# Mutating a minibinder against a Photorhabdus CBM-cenC domain

Target, from a Photorhabdus CBM-cenC domain-containing protein: MNVQEILDNEDYSGNKKNSHKELVNGSFNEGYNGWRIPVPETVKILSENEINFLRVQSVTGSGVIDQIIEGLEPNTKYKLTGTARLSAESSAAYFGLQNRTSGPESFAVNSTNFTTGTIELSTDEEGLLRVYLLKDQIGPRPSGATADFTGFILEKA

Starting minibinder, 85 residues: MSEEDEEIKRRLKELAKRFYEKARKEGRIEFSEEDRREFKEEARKILGGKASEEKIEKVLNILDAMPGIGTDERLDRVFDYLLSA

Backbone model:
């Protein structure tokens, strides 16, 4: 099965601050919708075996890719499930949860095969969670290293 | 590296920790626009021209990505990048 490019970085139209009450587009079936991407040059959407994923290239200073979800139940535990892989085992990537007072709680991506992980964090008094994707940000890692992210679901634990 | 570079790095680490603490006390998940401006002003003073505005902006983006950035070891790496040629 071949990996097919679905969208490149030039198709990113930008996003305002997330104002969702739930995680949207966790599998990238709606392009980049819902995701804030600070440096669009670092991403593209690809498909393999009819599964879409976001490929993120390691670029110093590119920041995190995220959704900020507001209006969730306050002080309530949520579970993030996600799926990811590295292009090279020597690189680094994470996905996770954060709020204003606690976190981050991260899943460390350490395989070149898609691996599903689960993490939990309770919302703050305002009912906020940040869901983030992070490809390593500092210094040279294997040149051209990437991480692929897909299958994100946020639900009450 | 030089004693001067080590002192600059130490001051930059202290600066970053102050802004992290400020953001935490204000209940912010990311730096405000004003915090970003103030950080850049203070960093420029510490650097005295040793790093480009582009590198300062990239470093700020890394610092603002709070997951994985809060430790001394990670701050060392960030500011080594900033001071690199």
């Amino acid at each position: 099965m071949n990996v097919q490019e679905i969208l490149d970085n030039e198709d990113y139209s930008g996003n305002k601050k997330n104002s969702h009450k739930e995680l949207v587009n966790g599998s990238f079936n709606e392009g980049y919708n819902g995701w804030r991407i600070p440096v669009p040059e670092t991403v593209k959407i690809l498909s393999e075996n009819e599964i879409n994923f976001l490929r993120v290239q390691s670029v110093t200073g590119s920041g995190v890719i995220d959704q900020i979800i507001e209006g969730l139940e306050p002080n309530t535990k949520y579970k993030l499930t996600g799926t990811a892989r590295l292009s090279a085992e020597s690189s680094a990537a994470y996905f996770g949860l954060q709020n204003r007072t606690s976190g981050p709680e991260s899943f460390a991506v350490n395989s070149t095969n898609f691996t599903t992980g689960t993490i939990e964090l309770s919302t703050d008094e305002e009912g906020l969670l940040r869901v983030y994707l992070l490809k390593d940000q500092i210094g040279p890692r294997p040149s051209g290293a990437t991480a692929d992210f897909t299958g994100f679901i946020l639900e009450k634990a | 590296m030089s004693e001067e570079d080590e002192e600059i790095k130490r001051r930059l680490k202290e600066l970053a920790k102050r802004f992290y603490e400020k953001a935490r006390k204000e209940g912010r998940i990311e730096f405000s626009e004003e915090d970003r401006r103030e950080f850049k002003e203070e960093a420029r003073k510490i650097l005295g021209g040793k790093a480009s505005e582009e590198k300062i902006e990239k470093v700020l983006n890394i610092l603002d990505a709070m997951p994985g950035i809060g430790t001394d070891e990670r701050l060392d790496r960030v500011f080594d990048y900033l001071l690199s040629a």

The site combined target strands, carrying Val64, Leu128, Arg130 and Tyr132, with loops carrying Arg36, Thr60 and Ile138. The binder met it with two loops and its third and fourth helices. All structures and binding outcomes here are model outputs, not measurements.

Each mutant was made from, and compared with, the best design so far, initially the starting sequence. Mutations always refer to the binder.

## Ile62→Gln

Ile62, in helix 3, grazed target Thr60. With Ile62→Gln introduced, binding was predicted to weaken. The glutamine lay against target Ile138 and the binder shifted, forming a salt bridge between its Glu30 and target Arg130. These new contacts did not explain the decline.

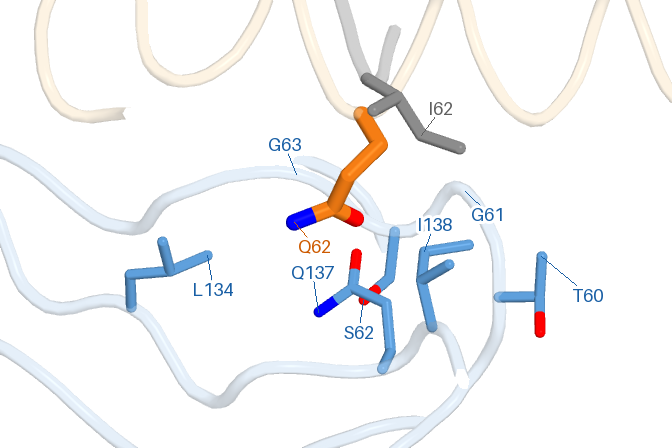
Ile62→Gln near target Thr60 and Ile138, with the old side chain gray, the new one orange and target residues blue. Each close-up shows one of several predicted models, with close polar atoms joined by dashes; only those that persist from model to model count as bonds in the text.

## Ala65→Trp

Ala65, also in helix 3, rested on target Val64. Following Ala65→Trp, the complex showed essentially unchanged predicted binding. Tryptophan kept that contact and reached target Leu134, suggesting room for a large ring but little reward for it.

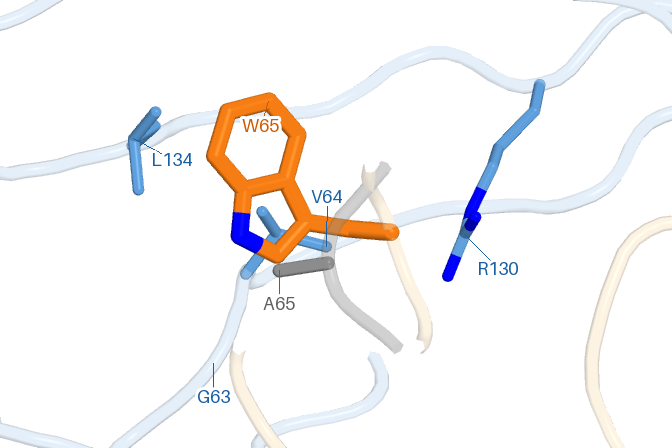
Ala65→Trp beside target Val64 and Leu134.

## Tyr81→Asn

Tyr81, in helix 4, lay against target Thr60. In the Tyr81→Asn mutant, the modelled interaction was roughly preserved. Asparagine still touched Thr60 and hydrogen-bonded to its backbone, while binder Arg77 left target Ile138. Gains and losses may have cancelled.

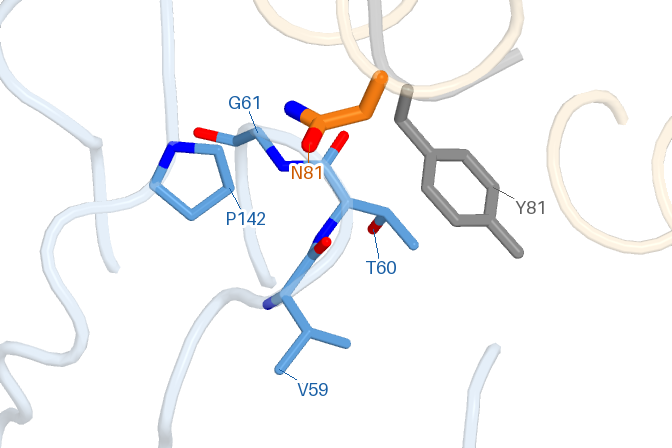
Tyr81→Asn near target Thr60, with the old binder laid onto the new pose.

## Lys58→Ser/Ile62→Asn/Ala65→His

Along helix 3, Lys58 had no stable contact, Ile62 brushed target Thr60 and Ala65 met target Val64. The computed verdict on these mutations was detrimental. The binder could not be placed with confidence. Polar groups at 62 and 65 may have suited the surface poorly, but no mutation was isolated.

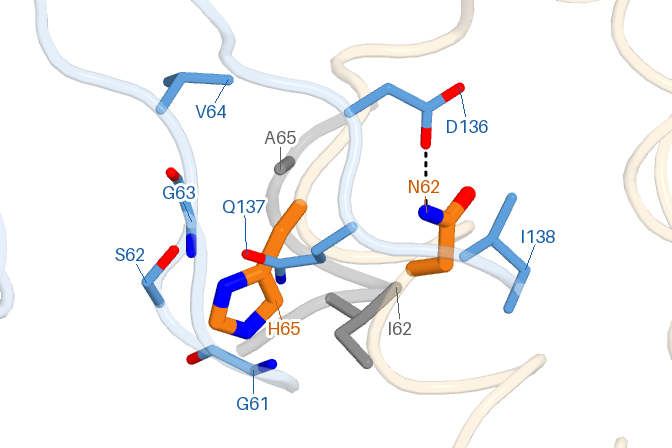
Ala65→His and Ile62→Asn near target Gly61, Val64 and Ile138.

## Ile29→Gln

Loop residue Ile29 nestled against target Gln98, Asn99, Leu128 and Arg130. Predicted binding was greatly diminished by Ile29→Gln, and no reliable pose emerged. Isoleucine probably fitted the leucine and the nonpolar stems of its polar neighbours, where an amide would be costly to bury.

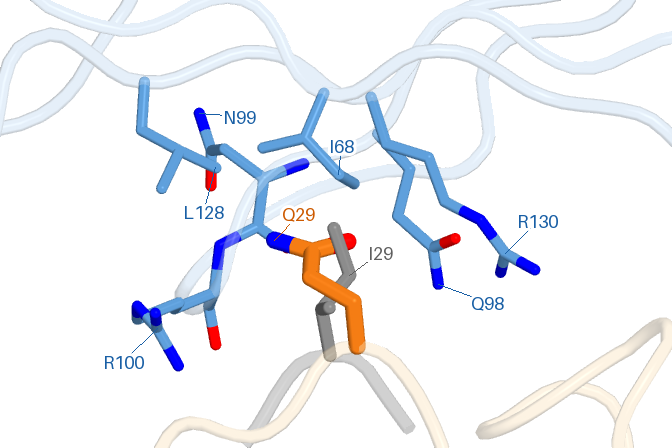
Ile29→Gln among target Gln98, Asn99, Leu128 and Arg130.

## Ile29→Pro

This mutant replaced the same isoleucine, in its patch around target Leu128. With proline there, binding was expected to weaken. The pose was again uncertain. Proline is nonpolar but short and constrains the backbone, so the site seemed to need shape as well as hydrophobicity.

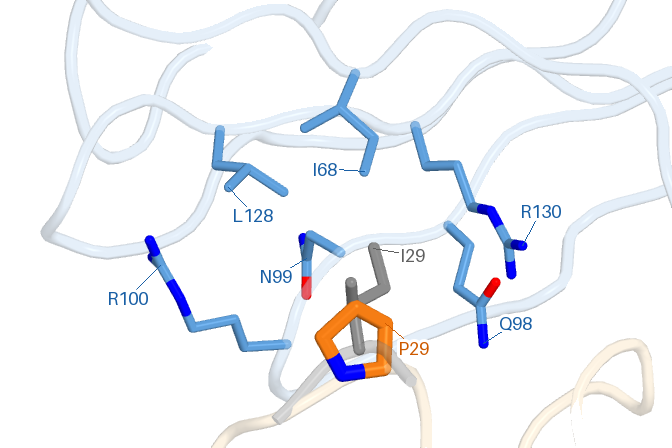
Ile29→Pro near target Leu128 and Arg130, with the mutant laid onto the earlier design's pose.

## Ala65→Gln/Met66→Leu/Val78→Ile

In helix 3, Ala65 touched target Val64 and Met66 skimmed target Arg130; Val78, in helix 4, had no lasting contact. Following these mutations, the complex showed impaired predicted binding. Yet Gln65 met target Gly63 and Val64, Leu66 met target Val64, Tyr132 and Leu134, and Ile78 reached target Ile138. The cause was unclear: a wider footprint need not mean a better fit.

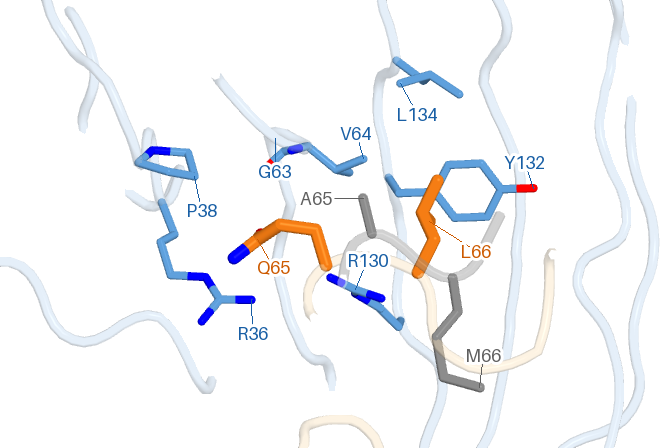
Ala65→Gln and Met66→Leu near target Val64, Tyr132 and Leu134.

## Gly27→Tyr/Ile62→Leu/Ala65→Trp

Loop residue Gly27 and Ile62 lightly touched target Arg100 and Thr60, respectively, while Ala65 sat on target Val64. In this mutant, the modelled interaction was weakened, with no dependable pose. Since Ala65→Trp alone had been tolerated, suspicion fell on the lost glycine flexibility, the altered branching at 62, or the combination.

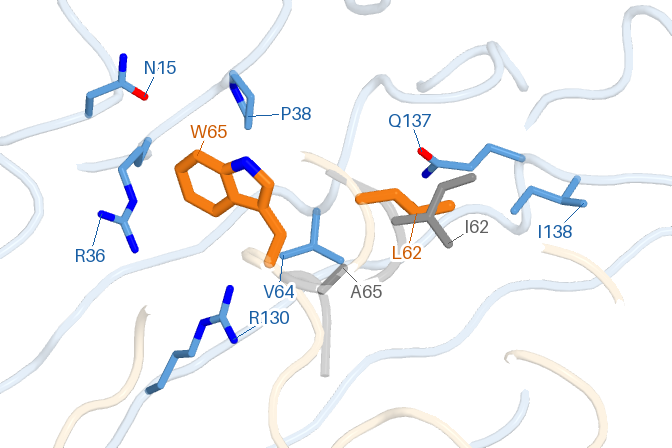
Ala65→Trp and Ile62→Leu near target Pro38, Val64 and Ile138.

## Glu73→Arg

Glu73, in helix 4, made no persistent target contact. The computed verdict on Glu73→Arg was beneficial, and this became the best design so far. Arginine formed a salt bridge with target Asp136, so the charge reversal probably suited this acidic spot. Elsewhere, binder Asp64 paired with target Arg36, binder Lys58 reached target Val39, and binder Arg77 traded packing on target Ile138 for Gly61.

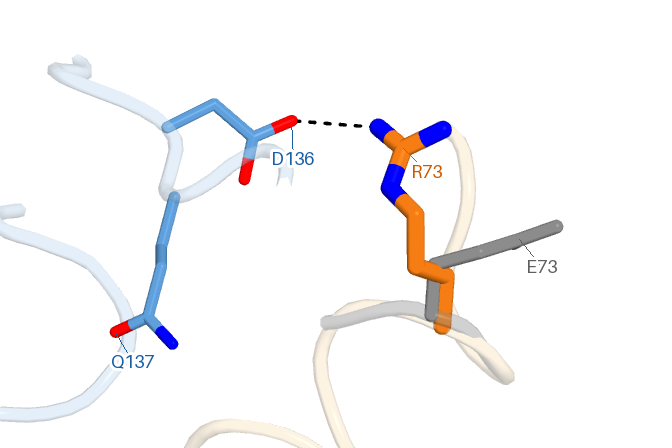
Glu73→Arg near target Asp136 and Gln137, with the old binder laid onto the new pose.

## Glu30→Asp/Ala65→Val/Arg77→Ile

Loop residue Glu30 paired with target Arg36 and touched Lys17 and Ile68. Ala65 met target Val64 and hydrogen-bonded through its backbone to Arg130. Arg77, in helix 4, lay along target Gly61, Gln137, Gly139 and Pro140, hydrogen-bonding to the backbone of Ile138 and Gly139.

Predicted binding was diminished by these mutations. Asp30 kept only the salt bridge, Val65 added target Pro38 and Asp66, and Ile77 retained just Gly61 and Gln137. An isoleucine side chain cannot donate hydrogen bonds, a plausible but unisolated cause.

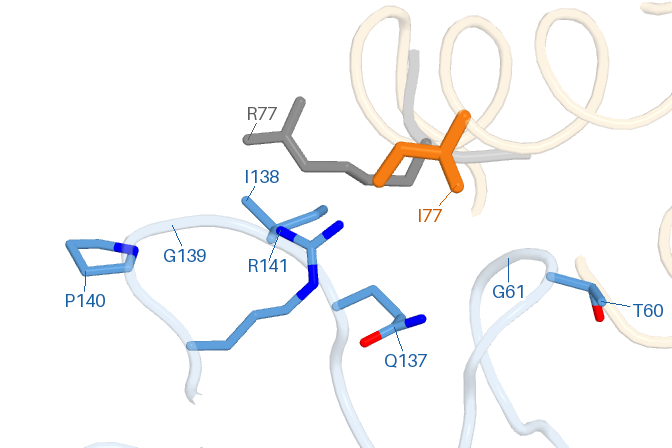
Arg77→Ile beside target Gly61 and the loop from Gln137 to Pro140.

## Ile29→Val

Ile29 now contacted target Ile68, Gln98, Asn99 and Arg130. With Ile29→Val introduced, binding was predicted to weaken sharply. Valine touched target Arg100 and Leu128 but lost Gln98 and Arg130, and binder Arg73 lost its salt bridge. Removing a single carbon apparently unsettled the wider interface, again suggesting a precise fit for isoleucine.

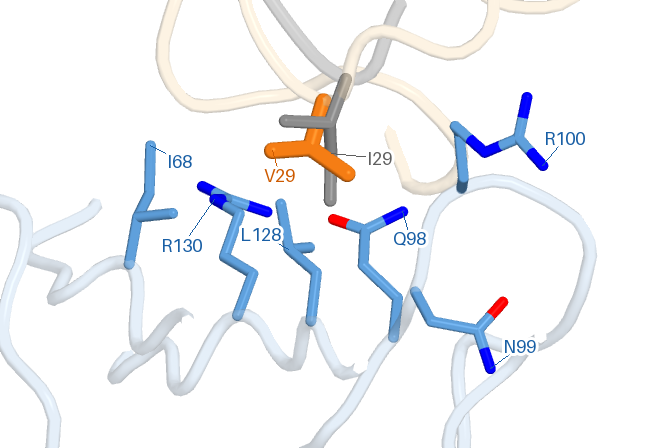
Ile29→Val among target Ile68, Gln98, Leu128 and Arg130.

## Lys58→Phe/Ala65→Tyr/Pro67→Phe

Lys58 touched target Val39 and paired with Glu41, Ala65 met target Val64 and Arg130, and loop residue Pro67 rested on target Pro104 and Tyr132. Following these mutations, the complex showed severely impaired predicted binding. The binder shifted: Phe58 lost contact, Tyr65 kept only Val64, Phe67 merely grazed target Gln98 and Arg130, and the Arg73 salt bridge broke. Added bulk and lost charge may both have contributed.

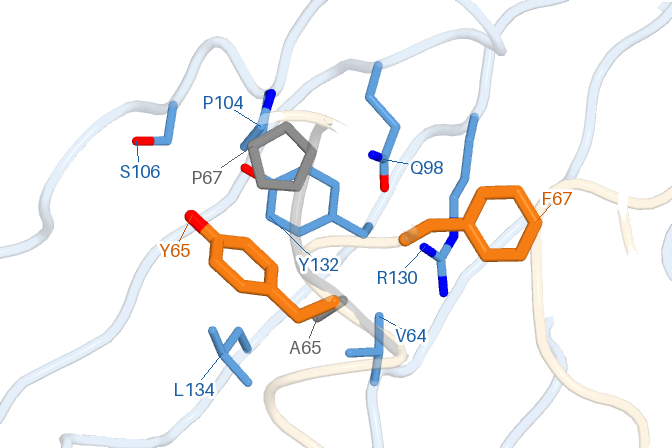
Ala65→Tyr and Pro67→Phe near target Val64, Arg130 and Tyr132, with the old binder laid onto the new pose.

## Glu33→Ser/Arg36→Tyr/Asp64→His

In binder helix 2, Glu33 brushed target Asn15 and Arg36 leaned on it; Asp64, in helix 3, paired with the target's own Arg36. In this mutant, the modelled interaction was greatly weakened, leaving no trustworthy pose. Losing the Asp64 salt bridge was one possible reason, though three charges disappeared together.

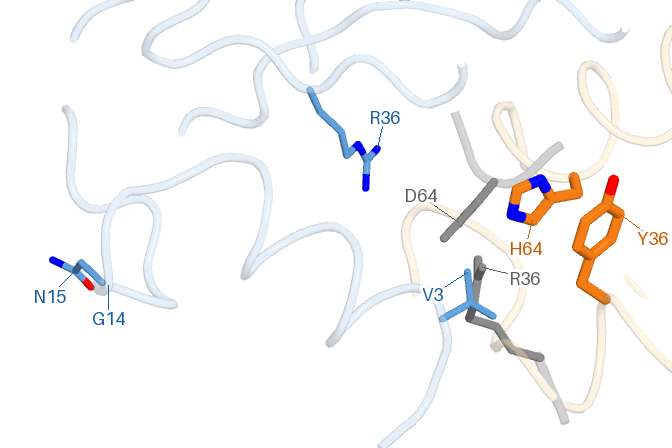
Binder Asp64→His and Arg36→Tyr near target Asn15 and Arg36.

## Glu30→Asp

Glu30, paired with target Arg36 and touching Lys17 and Ile68, was now changed alone. The computed verdict was essentially inconsequential. Aspartate kept the salt bridge and the Ile68 contact, suggesting that either acid could serve. The earlier decline with Glu30→Asp/Ala65→Val/Arg77→Ile therefore probably involved the other mutations.

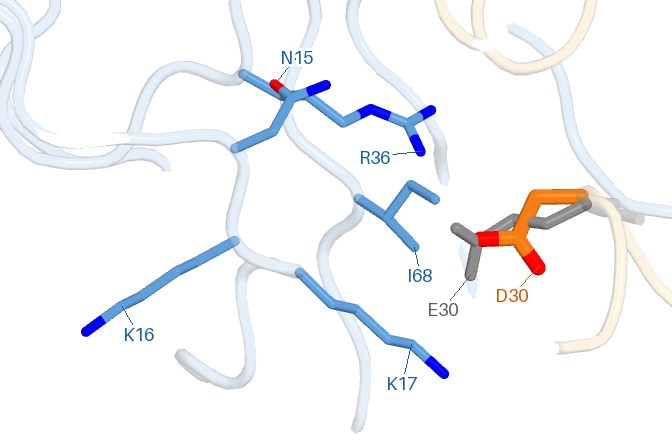
Glu30→Asp near target Lys17, Arg36 and Ile68.

## Ile62→Tyr/Val78→Leu/Tyr81→His

Ile62 sat against target Val39; in helix 4, Val78 skimmed target Thr60 and Gly61, and Tyr81 lay on Thr60. Predicted binding was heavily diminished by these mutations, and the binder's placement became uncertain. Larger side chains at 62 and 78 may have crowded the target loops, but the effects could not be separated.

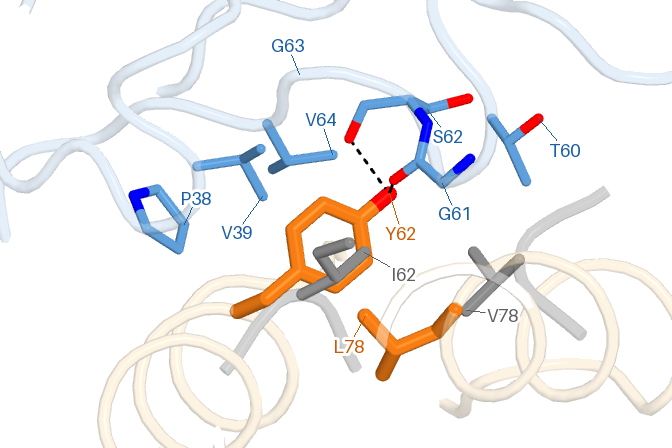
Ile62→Tyr and Val78→Leu near target Val39, Thr60 and Gly61.

## Glu33→Phe/Arg77→Ile/Asp80→Asn

Glu33 lightly touched target Asn15, Arg77 held the target loop from Gln137 to Pro140, and Asp80, in helix 4, grazed target Pro140. With these mutations introduced, binding was expected to weaken greatly. No convincing pose was found. Both mutants containing Arg77→Ile had fared worse, consistent with a role for arginine's hydrogen bonds, though neither isolated it.

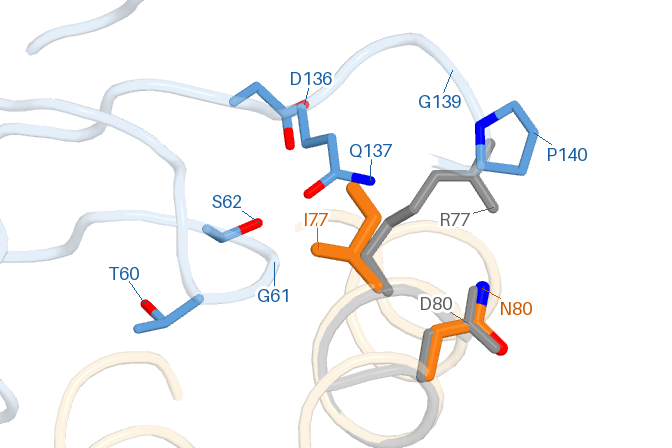
Arg77→Ile and Asp80→Asn near target Gln137, Gly139 and Pro140, with the mutant laid onto the earlier design's pose.

## Lys45→Glu/Pro67→Val/Tyr81→Trp

Lys45, in helix 2, had no regular target contact; Pro67 rested on target Pro104 and Tyr132, and Tyr81 on target Thr60. Following these mutations, the complex showed greatly improved predicted binding, and they were kept.

Glu45 remained out of contact, Trp81 stayed on Thr60, and the Val67 backbone hydrogen-bonded to target Gln98. Binder Met66 also gained target Val64, and binder Arg73 gained target Ile138. Replacing proline frees a backbone NH and relaxes a loop, which may have helped with a compact side chain such as valine. However, no single mutation could be credited.

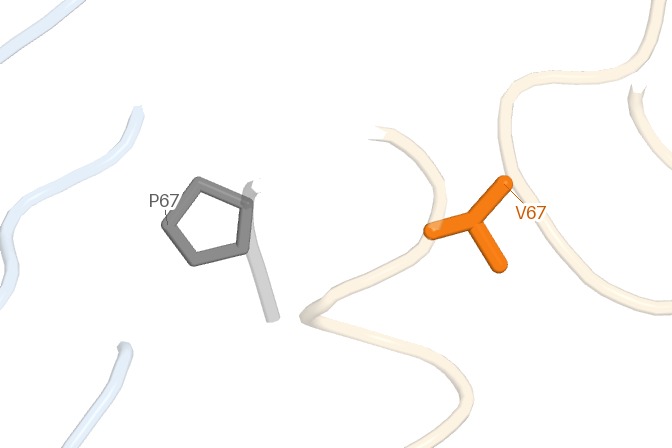
Pro67→Val, with the old binder laid onto the new pose and no target residue near enough to draw.

## The final design

The best design overall carried Lys45→Glu/Pro67→Val/Glu73→Arg/Tyr81→Trp. It had a confidently modelled interface and was predicted to bind far better than the starting design.

Final sequence: MSEEDEEIKRRLKELAKRFYEKARKEGRIEFSEEDRREFKEEAREILGGKASEEKIEKVLNILDAMVGIGTDRRLDRVFDWLLSA

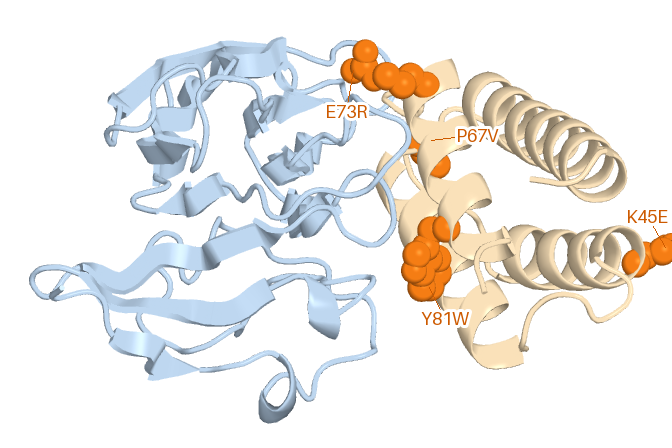
The whole final complex, with the target pale blue, the binder pale orange and side chains that differ from the start as orange spheres.

## What this target wants from a binder

The predictions favored isoleucine at binder position 29, fitted among target Ile68, Asn99, Arg100, Leu128 and Arg130. Glutamine, proline and valine all did worse there.

They also favored complementary charges. Arg73, the only isolated improvement, paired with target Asp136, as did binder Arg74 in the final model. Either acid at binder position 30 served target Arg36. Less directly, the models supported keeping binder Asp64 against target Arg36, Lys58 against target Glu41, and Arg77 hydrogen-bonding to the backbone of target Ile138 and Gly139.

Nonpolar contacts completed the interface: binder Ile62 on target Val39, Ala65 and Met66 on target Val64, and Ile69 on target Pro104 and Tyr132. Every mutant that replaced Ile62 fared worse, whereas position 65 tolerated tryptophan and position 81 tolerated asparagine. Val67 and Trp81 were favored as a set with Glu45.

The predictions argued against replacing either isoleucine at 29 or 62, stripping charged contacts, or adding several aromatic rings along helix 3 and the following loop. Extra contacts alone did not reliably improve predicted binding.